# Reading a nanobody interface on a cytidine deaminase family protein, mutation by mutation

The surface covered here has two parts. One is an acidic helix on the target, where E14, E18, E21 and E22 line up beside M20, T24, T25 and L28. The other is a strand edge around T95, G96 and L97, flanked by loops carrying V89, G93, R94 and G123. The target is a cytidine deaminase family protein from Actinomycetes, and the binder is a nanobody.

Everything below is computed, not measured: the structures are predictions, and each effect is judged from the modelled interface.

Target: MANAWPLPNVPADELDRELMEEATTLLLSRRRAGFHSVAAVALASSGRRYASLDVRSRKNSVCAEPGAIAAAHSVGDYDIRRIAAVVLVGPDGRTGLISPCGSCRELINYQSPDCEILFDVGGRMARIKSRDLFPFGDIAGQPEISGPPRA

Starting nanobody: QVQLVESGGGLVQAGGSLTLSCVASGRTSSRIVSGWFRQAPGKEREFVAAISKTSGRTNYADSVKGRFTISRDDAKNTVYLQMNSLKPEETAVYYCAAVLQRTYGGRLLLDIYWGQGTQVTVSS

A model of the two together, with the target as the first chain:
Amino acid sequence: MANAWPLPNVPADELDRELMEEATTLLLSRRRAGFHSVAAVALASSGRRYASLDVRSRKNSVCAEPGAIAAAHSVGDYDIRRIAAVVLVGPDGRTGLISPCGSCRELINYQSPDCEILFDVGGRMARIKSRDLFPFGDIAGQPEISGPPRA
Amino acid sequence: QVQLVESGGGLVQAGGSLTLSCVASGRTSSRIVSGWFRQAPGKEREFVAAISKTSGRTNYADSVKGRFTISRDDAKNTVYLQMNSLKPEETAVYYCAAVLQRTYGGRLLLDIYWGQGTQVTVSS
Repeated sequence: MANAWPLPNVPADELDRELMEEATTLLLSRRRAGFHSVAAVALASSGRRYASLDVRSRKNSVCAEPGAIAAAHSVGDYDIRRIAAVVLVGPDGRTGLISPCGSCRELINYQSPDCEILFDVGGRMARIKSRDLFPFGDIAGQPEISGPPRA
Repeated sequence: QVQLVESGGGLVQAGGSLTLSCVASGRTSSRIVSGWFRQAPGKEREFVAAISKTSGRTNYADSVKGRFTISRDDAKNTVYLQMNSLKPEETAVYYCAAVLQRTYGGRLLLDIYWGQGTQVTVSS
């Protein structure tokens, strides 16, 4: 299927498949029904990988992508180059490759606007830069651009 | 769209060894992760080991590290679990699992499939 998406993207490579597989393995190995549904893996510029499950609650679930980033930052790996997140498909055919939600897009873009996120583009795996998924967002170390205008 | 058949279970004395096999048929080229789980009576099914297709990386439950080894033979569509230094608490039904990547309706799906299980009994 031709690339009909309006955003720049590149086809997934073998490293993206490895990251997807590692997130899948974490979900398979550590998921507890009712508590977790998503796993994410973050790849730092060091080449090290950091993984997390989501933590579900009725009102204030914590996404897997922030958990993976926090794990990386907690050991000094601040430059996040790639992120993949997965769910095992349940009834109703949810995609197995989960895109970040709006708050996760803001978080990723804030410190790593060039981080590439693995996406399901019409049934094909592709990478998209964080800045393209959260345009005009604030970036760490730069003047704030979000928020209401001041008089 | 994969069938998984386990074999190699049986009765073994504590400290002994067994090798489990899981033969896959059907859409085997779509597997991205293969693994083993076990379920003891009255307990939830628990993860034992997994092996990734692309990287070949293995992962193990902490309780089995150093004693169990997962491997595969792609020519035979078979995944193995070598279990050494077996303990009585490892008595369980052992299940083979596979995660397949598929495309359906313009969506990428990750589906998990299970075998029927094979009994392992470790006597004192």

Residue numbers simply count along each chain as shown, so they won't match standard antibody numbering. In the starting model, CDR1 and CDR2 sit on the acidic helix, while the long CDR3 reaches the strand and loops. Each mutant carries one mutation on the current baseline, which changes only when a mutant is predicted to do better.

## S52F

S52 is in CDR2, where its small side chain packs against the target's E21. The mutation puts a large, greasy aromatic ring there.

The S52F variant is predicted to lose a great deal of affinity for the target, so the baseline stays as it is. The model finds no reliable placement for this mutant, so there are no new contacts to read. A plausible reason is that a bulky hydrophobic ring suits neither the tight space nor the acidic neighbor.

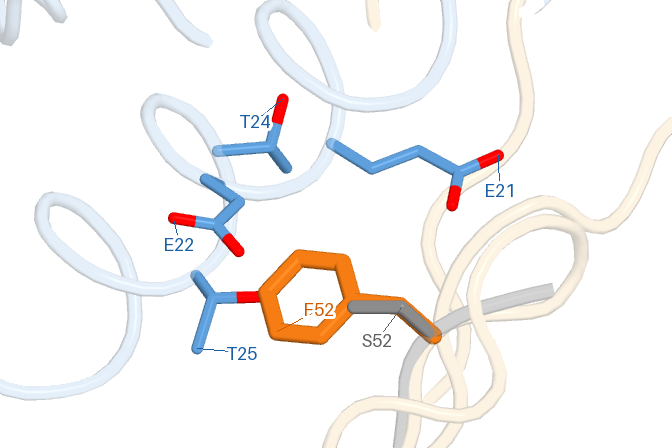
S52F laid onto the baseline's pose, with S52 in gray, F52 in orange and the target's E21, E22, T24 and T25 in blue. In every panel, a dashed line is a polar contact in that particular model; only those that persist from model to model count as bonds in the text.

## L109M

L109, in CDR3, packs on V89 and G93 of the target. Methionine is also hydrophobic, but longer and more flexible.

The binder bearing L109M is predicted to engage the target less tightly than the baseline does, and it is not carried forward. M109 still touches V89 but swaps G93 for R94. Elsewhere, binder L108 gains packing on D120, while binder R57 loses its salt bridge with E22. That lost charge pair may contribute, though the contacts don't settle it.

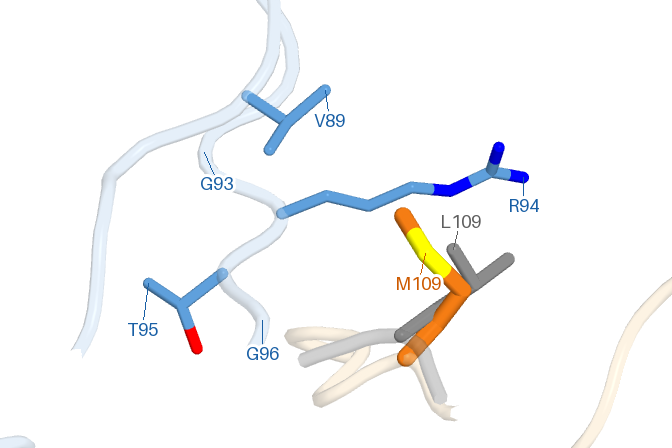
L109M, with L109 in gray, M109 in orange and the target's V89, G93, R94, T95 and G96 in blue.

## T54R

T54 in CDR2 sits among the helix's acids. It packs on E14 and E18, and hydrogen-bonds to E21 through both its side chain and its backbone. The mutation brings in a long, positively charged side chain.

One would expect the T54R variant to bind the target about as tightly as the baseline, which therefore stays. R54 forms salt bridges with E14 and E21 and keeps the backbone hydrogen bond, but it also lies close to the target's R17, a like charge. The likely reading is that new attraction is offset by that repulsion and by the loss of threonine's own contacts.

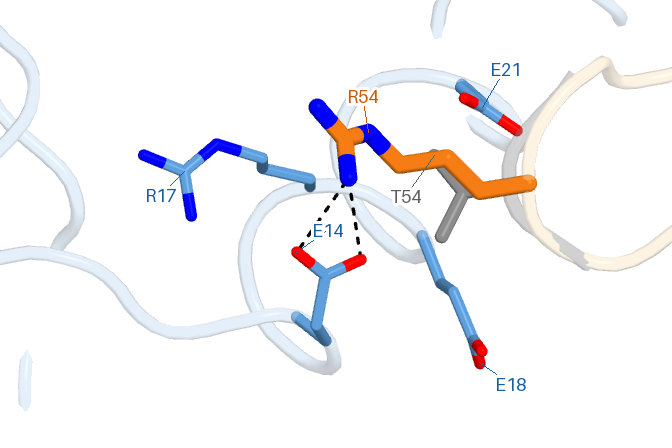
T54R, with T54 in gray, R54 in orange and the target's E14, R17, E18 and E21 in blue.

## G106S

G106 is in CDR3 and meets the target through its backbone, which hydrogen-bonds with the backbone of G123. Serine adds a small polar side chain.

Computed G106S against the baseline: predicted flat for binding, so the baseline is unchanged. The backbone hydrogen bond survives, and S106 adds packing on G122. Presumably the preserved backbone bond matters more than the small extra contact.

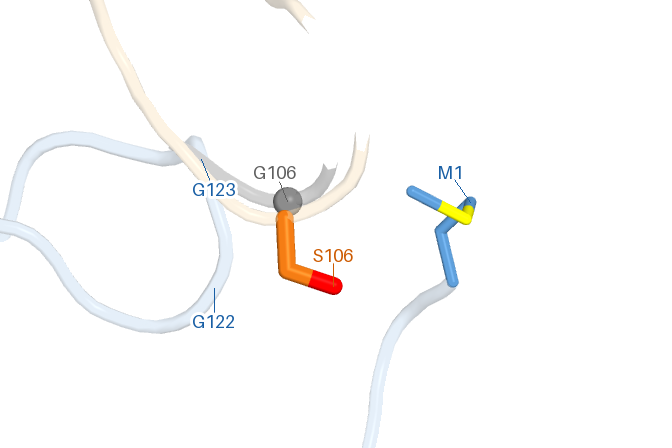
G106S, with G106 in gray, S106 in orange and the target's M1, G122 and G123 in blue.

## L108Y

L108 is a CDR3 anchor. Its side chain packs on L97 and M125, and its backbone hydrogen-bonds to T95, G96 and D120. Tyrosine is larger, aromatic and carries a hydroxyl.

The L108Y variant is predicted to lose much of its affinity for the target, and the baseline stands. Y108 actually touches more residues, packing on M20, L97, D120, G123 and M125, but of the backbone hydrogen bonds only the one to D120 remains. The extra bulk probably pushes the loop out of its register with the strand, and the added packing doesn't make up for it.

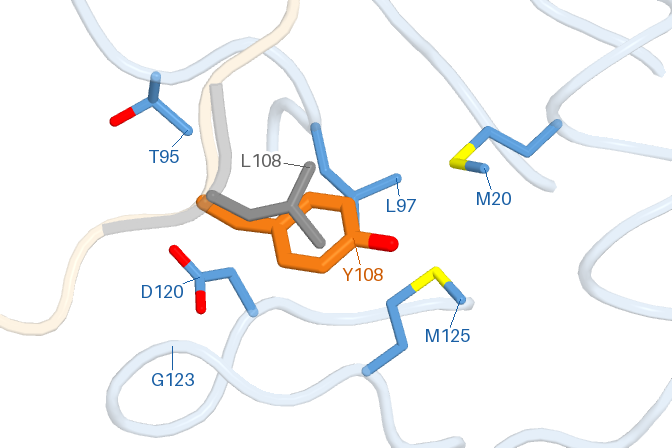
L108Y, with L108 in gray, Y108 in orange and the target's M20, T95, L97, D120, G123 and M125 in blue.

## T54I

Back to T54, with its packing on E14 and E18 and its side-chain and backbone hydrogen bonds to E21. Isoleucine is branched like threonine, but it has no hydroxyl.

The binder bearing T54I is predicted to engage the target far less tightly than the baseline does, so it is dropped. I54 packs on E14, R17, E18 and E21 and keeps the backbone hydrogen bond, but the side-chain one is gone. A likely reason is that a purely hydrophobic side chain is poorly matched to charged neighbors.

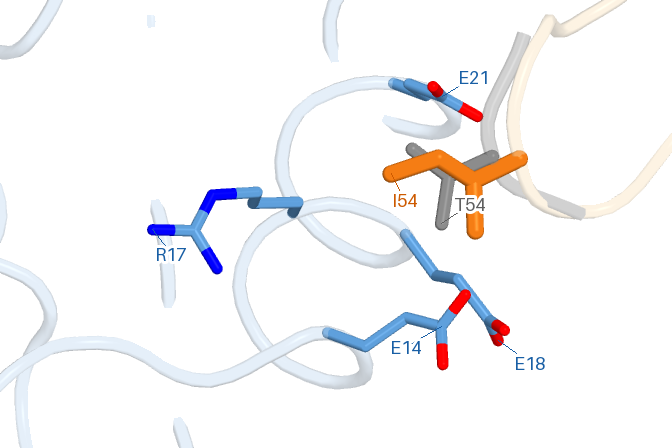
T54I, with T54 in gray, I54 in orange and the target's E14, R17, E18 and E21 in blue.

## T54M

The same threonine, with the same contacts to E14, E18 and E21, now becomes methionine: longer, flexible and again hydrophobic.

One would expect the T54M variant to bind the target much more weakly than the baseline, which remains in place. M54 packs on E14 and E21 and keeps the backbone hydrogen bond to E21, and binder L110 gains a backbone hydrogen bond to T95. As with isoleucine, the side chain can no longer hydrogen-bond to E21, which probably counts against it.

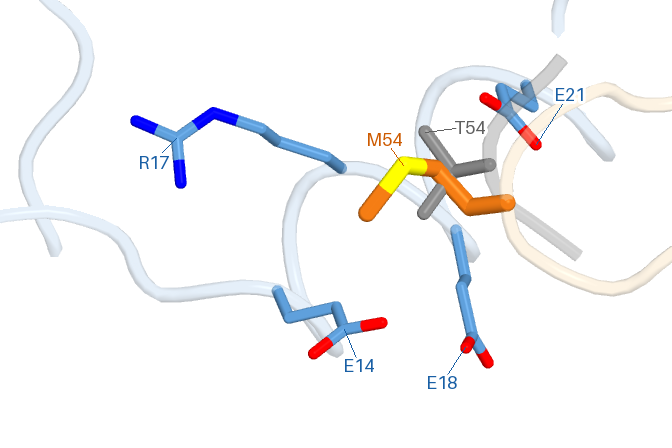
T54M, with T54 in gray, M54 in orange and the target's E14, R17, E18 and E21 in blue.

## R57H

R57 in CDR2 forms a salt bridge with the target's E22, though it also sits near R49, which is positively charged too. Histidine is shorter and mostly uncharged at neutral pH.

Computed R57H against the baseline: predicted strongly negative for binding, so arginine stays. H57 makes only marginal contact with E22. Losing the salt bridge is the natural suspect, and easing the repulsion from R49 doesn't appear to compensate.

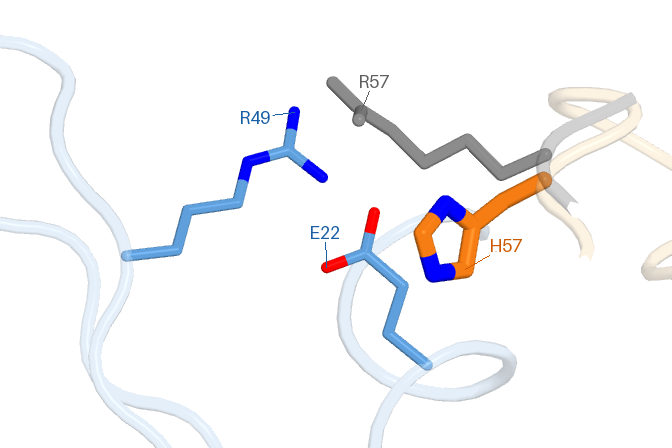
R57H, with R57 in gray, H57 in orange and the target's E22 and R49 in blue.

## A50S

A50 in CDR2 lies at the edge of the contact, only grazing T25 of the target. Serine is barely larger, but polar.

The A50S variant is predicted to lose a large amount of affinity for the target, and the baseline is kept. S50 itself grazes T25 just as alanine does. The changes are elsewhere: binder V33 no longer packs on T24, nor T54 on E18, and S52 trades its packing on E21 for a hydrogen bond. L110 gains packing on T24, and D111 gains a salt bridge with R94. This mix doesn't explain so large a drop.

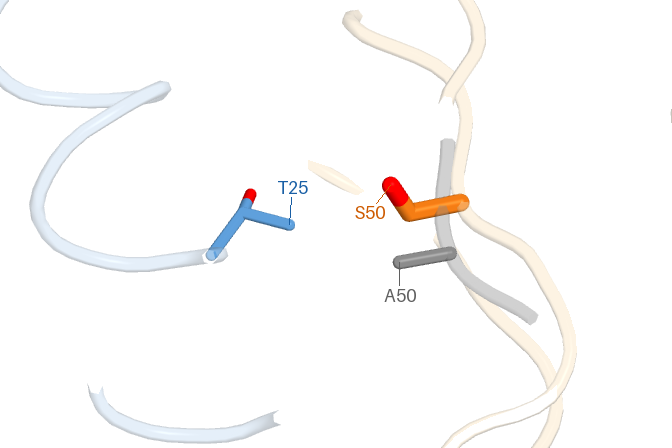
A50S, with A50 in gray, S50 in orange and the target's T25 in blue.

## L109F

L109 again, packing on V89 and G93. This time the replacement is a flat aromatic ring.

The binder bearing L109F is predicted to engage the target more tightly than the baseline does, and it becomes the new baseline. F109 packs on V89 and R94. Methionine reached the same two residues without a benefit, so the contact list alone isn't the answer; the broad, rigid ring is a plausible difference.

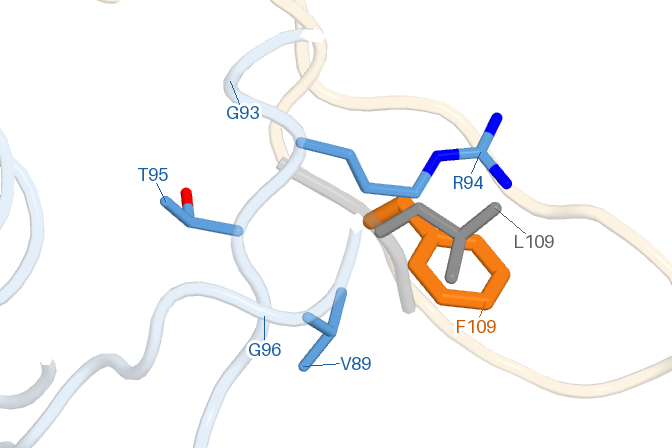
L109F, with L109 in gray, F109 in orange and the target's V89, G93, R94, T95 and G96 in blue.

## Q101E

Q101 in CDR3 only brushes the target's M20 and M125. Glutamate is nearly the same size but negatively charged.

One would expect the Q101E variant to bind the target about as tightly as the baseline, so L109F alone is still carried. E101 forms a salt bridge with R17 and packs on M125. Nearby, binder T103 packs on G123 and Y104 hydrogen-bonds to R94. The new salt bridge may be largely paid for by stripping water from the charges.

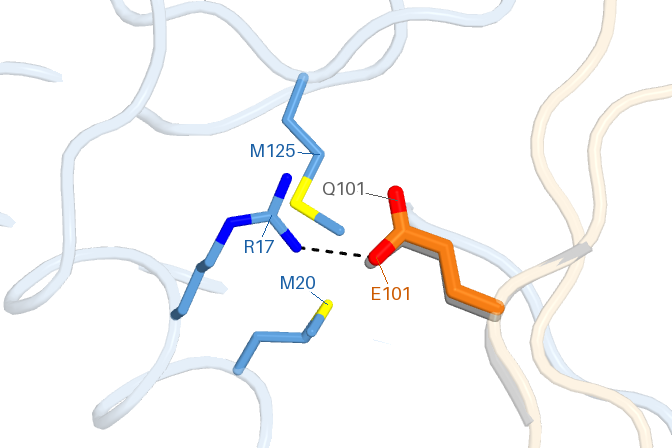
Q101E, with Q101 in gray, E101 in orange and the target's R17, M20 and M125 in blue.

## L110F

In the current baseline, L110 packs on M20, V86 and T95 of the target, and its backbone hydrogen-bonds to T95. The mutation swaps leucine for phenylalanine right beside F109.

Computed L110F against the baseline: predicted positive for binding, so the baseline now carries L109F and L110F. F110 keeps M20 and T95, gives up V86, and adds G96 and L97, with backbone hydrogen bonding to T95 intact. Binder L108 gains packing on D120 and R124, while V99 loses T24. The larger ring probably covers the strand better.

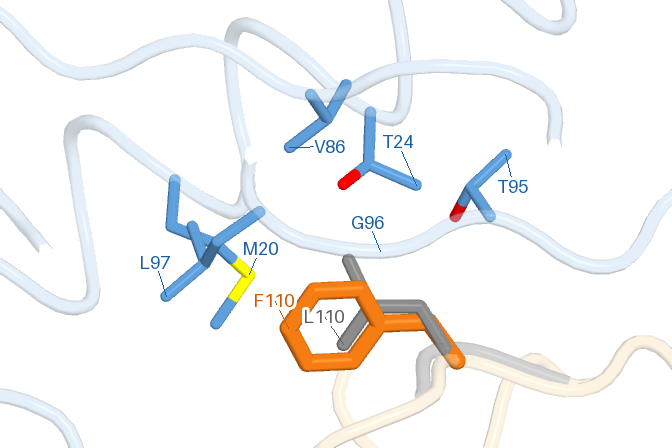
L110F, with L110 in gray, F110 in orange and the target's M20, T24, V86, T95, G96 and L97 in blue.

## Y104V

Y104 in CDR3 packs on the target's R94. Valine is much smaller and has no ring.

The Y104V variant is predicted to keep the affinity of the baseline, which doesn't change. V104 hardly reaches R94, so the tyrosine's packing there seems to contribute little.

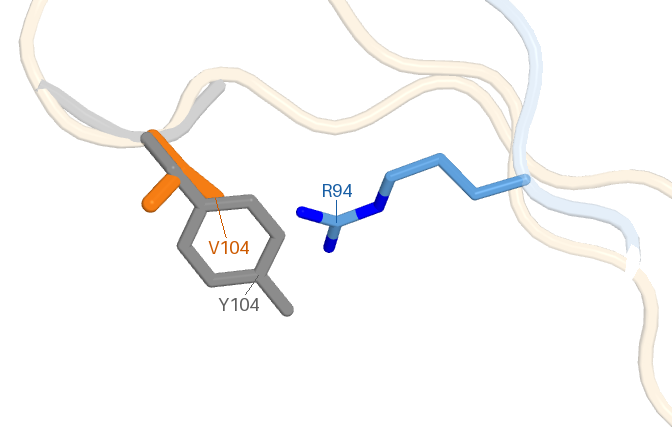
Y104V, with Y104 in gray, V104 in orange and the target's R94 in blue.

## Y104E

At the same position, glutamate replaces the ring packed on R94 with a negative charge.

The binder bearing Y104E is predicted to engage the target about as tightly as the baseline does, so tyrosine remains. E104 forms a salt bridge with R94, but that probably just replaces one modest interaction with another.

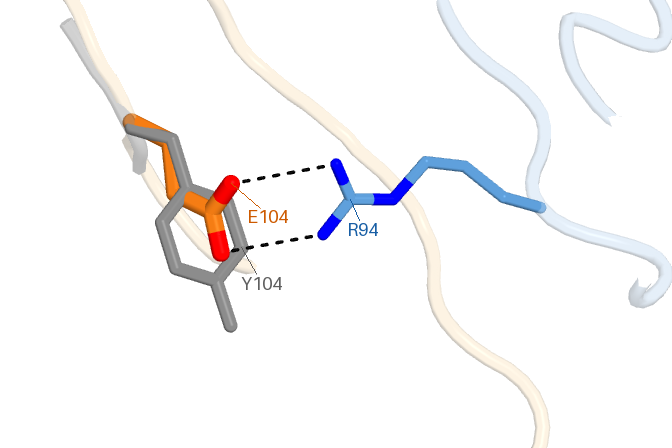
Y104E, with Y104 in gray, E104 in orange and the target's R94 in blue.

## K53S

K53 in CDR2 hydrogen-bonds to the target's E21 through its backbone. Serine removes the long, charged side chain.

One would expect the K53S variant to bind the target just as tightly as the baseline, which is retained. S53 makes the same backbone hydrogen bond, suggesting that lysine's side chain adds little here.

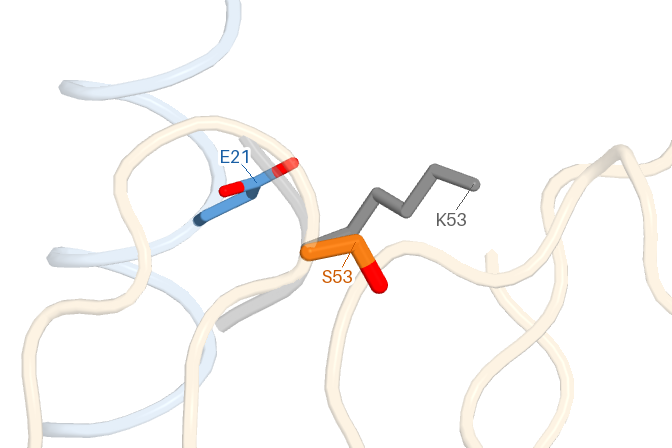
K53S, with K53 in gray, S53 in orange and the target's E21 in blue.

## G106Y

G106 still pairs with G123, backbone to backbone. Tyrosine is a far larger addition than the serine tried earlier.

Computed G106Y against the baseline: predicted flat for binding, so glycine stays. Y106 packs on G122 and keeps the backbone hydrogen bond with G123. As with serine, the added contact seems to bring little.

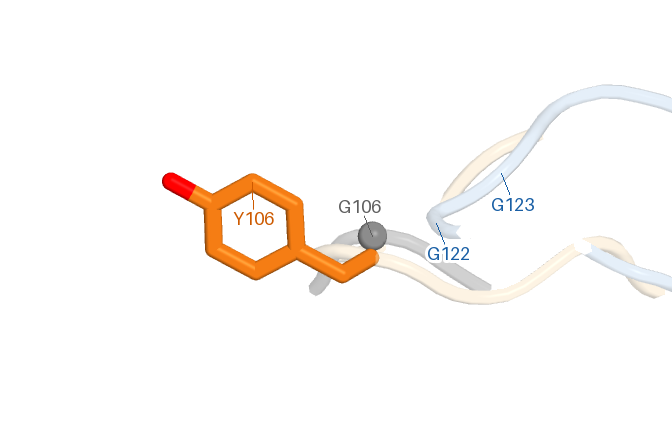
G106Y, with G106 in gray, Y106 in orange and the target's G122 and G123 in blue.

## The design that comes out on top

The overall best is the starting nanobody with L109F and L110F, predicted to bind far better than the start.

Final nanobody: QVQLVESGGGLVQAGGSLTLSCVASGRTSSRIVSGWFRQAPGKEREFVAAISKTSGRTNYADSVKGRFTISRDDAKNTVYLQMNSLKPEETAVYYCAAVLQRTYGGRLFFDIYWGQGTQVTVSS

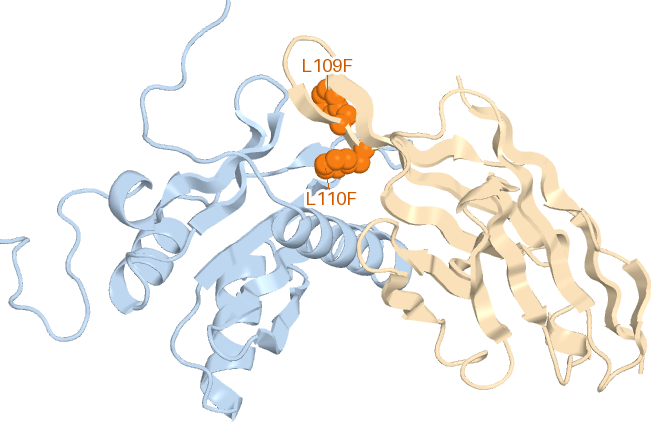
The whole final complex, with the target in pale blue, the binder in pale orange and the side chains that differ from the start as orange spheres.

## What this target wants from a binder

The predictions favor aromatic side chains at 109 and 110. F109 covers V89 and R94, while F110 covers M20 and the T95 to L97 strand. Shape matters as well as greasiness, since methionine at 109 does worse than leucine. Next door, the predictions favor leucine over tyrosine at 108, so aromatics aren't welcome everywhere.

Against the acidic helix, position 54 wants a side chain that can hydrogen-bond or carry positive charge. Threonine and arginine come out level, while isoleucine and methionine fall far behind. Keep 52 small: serine is favored over phenylalanine. Keep arginine over histidine at 57, with some doubt about why, because the final model no longer shows its salt bridge with E22. Leave alanine at 50, even though the contacts don't say why serine hurts.

Positions 53, 101, 104 and 106 tolerate the changes tried. At 53 and 106, the backbone hydrogen bonds to E21 and G123 persist whatever the side chain. At 101 and 104, an added salt bridge brings no predicted gain. What to avoid, then, is grease beside the glutamates, bulk at 52 or 108, and counting contacts as if each one were worth affinity.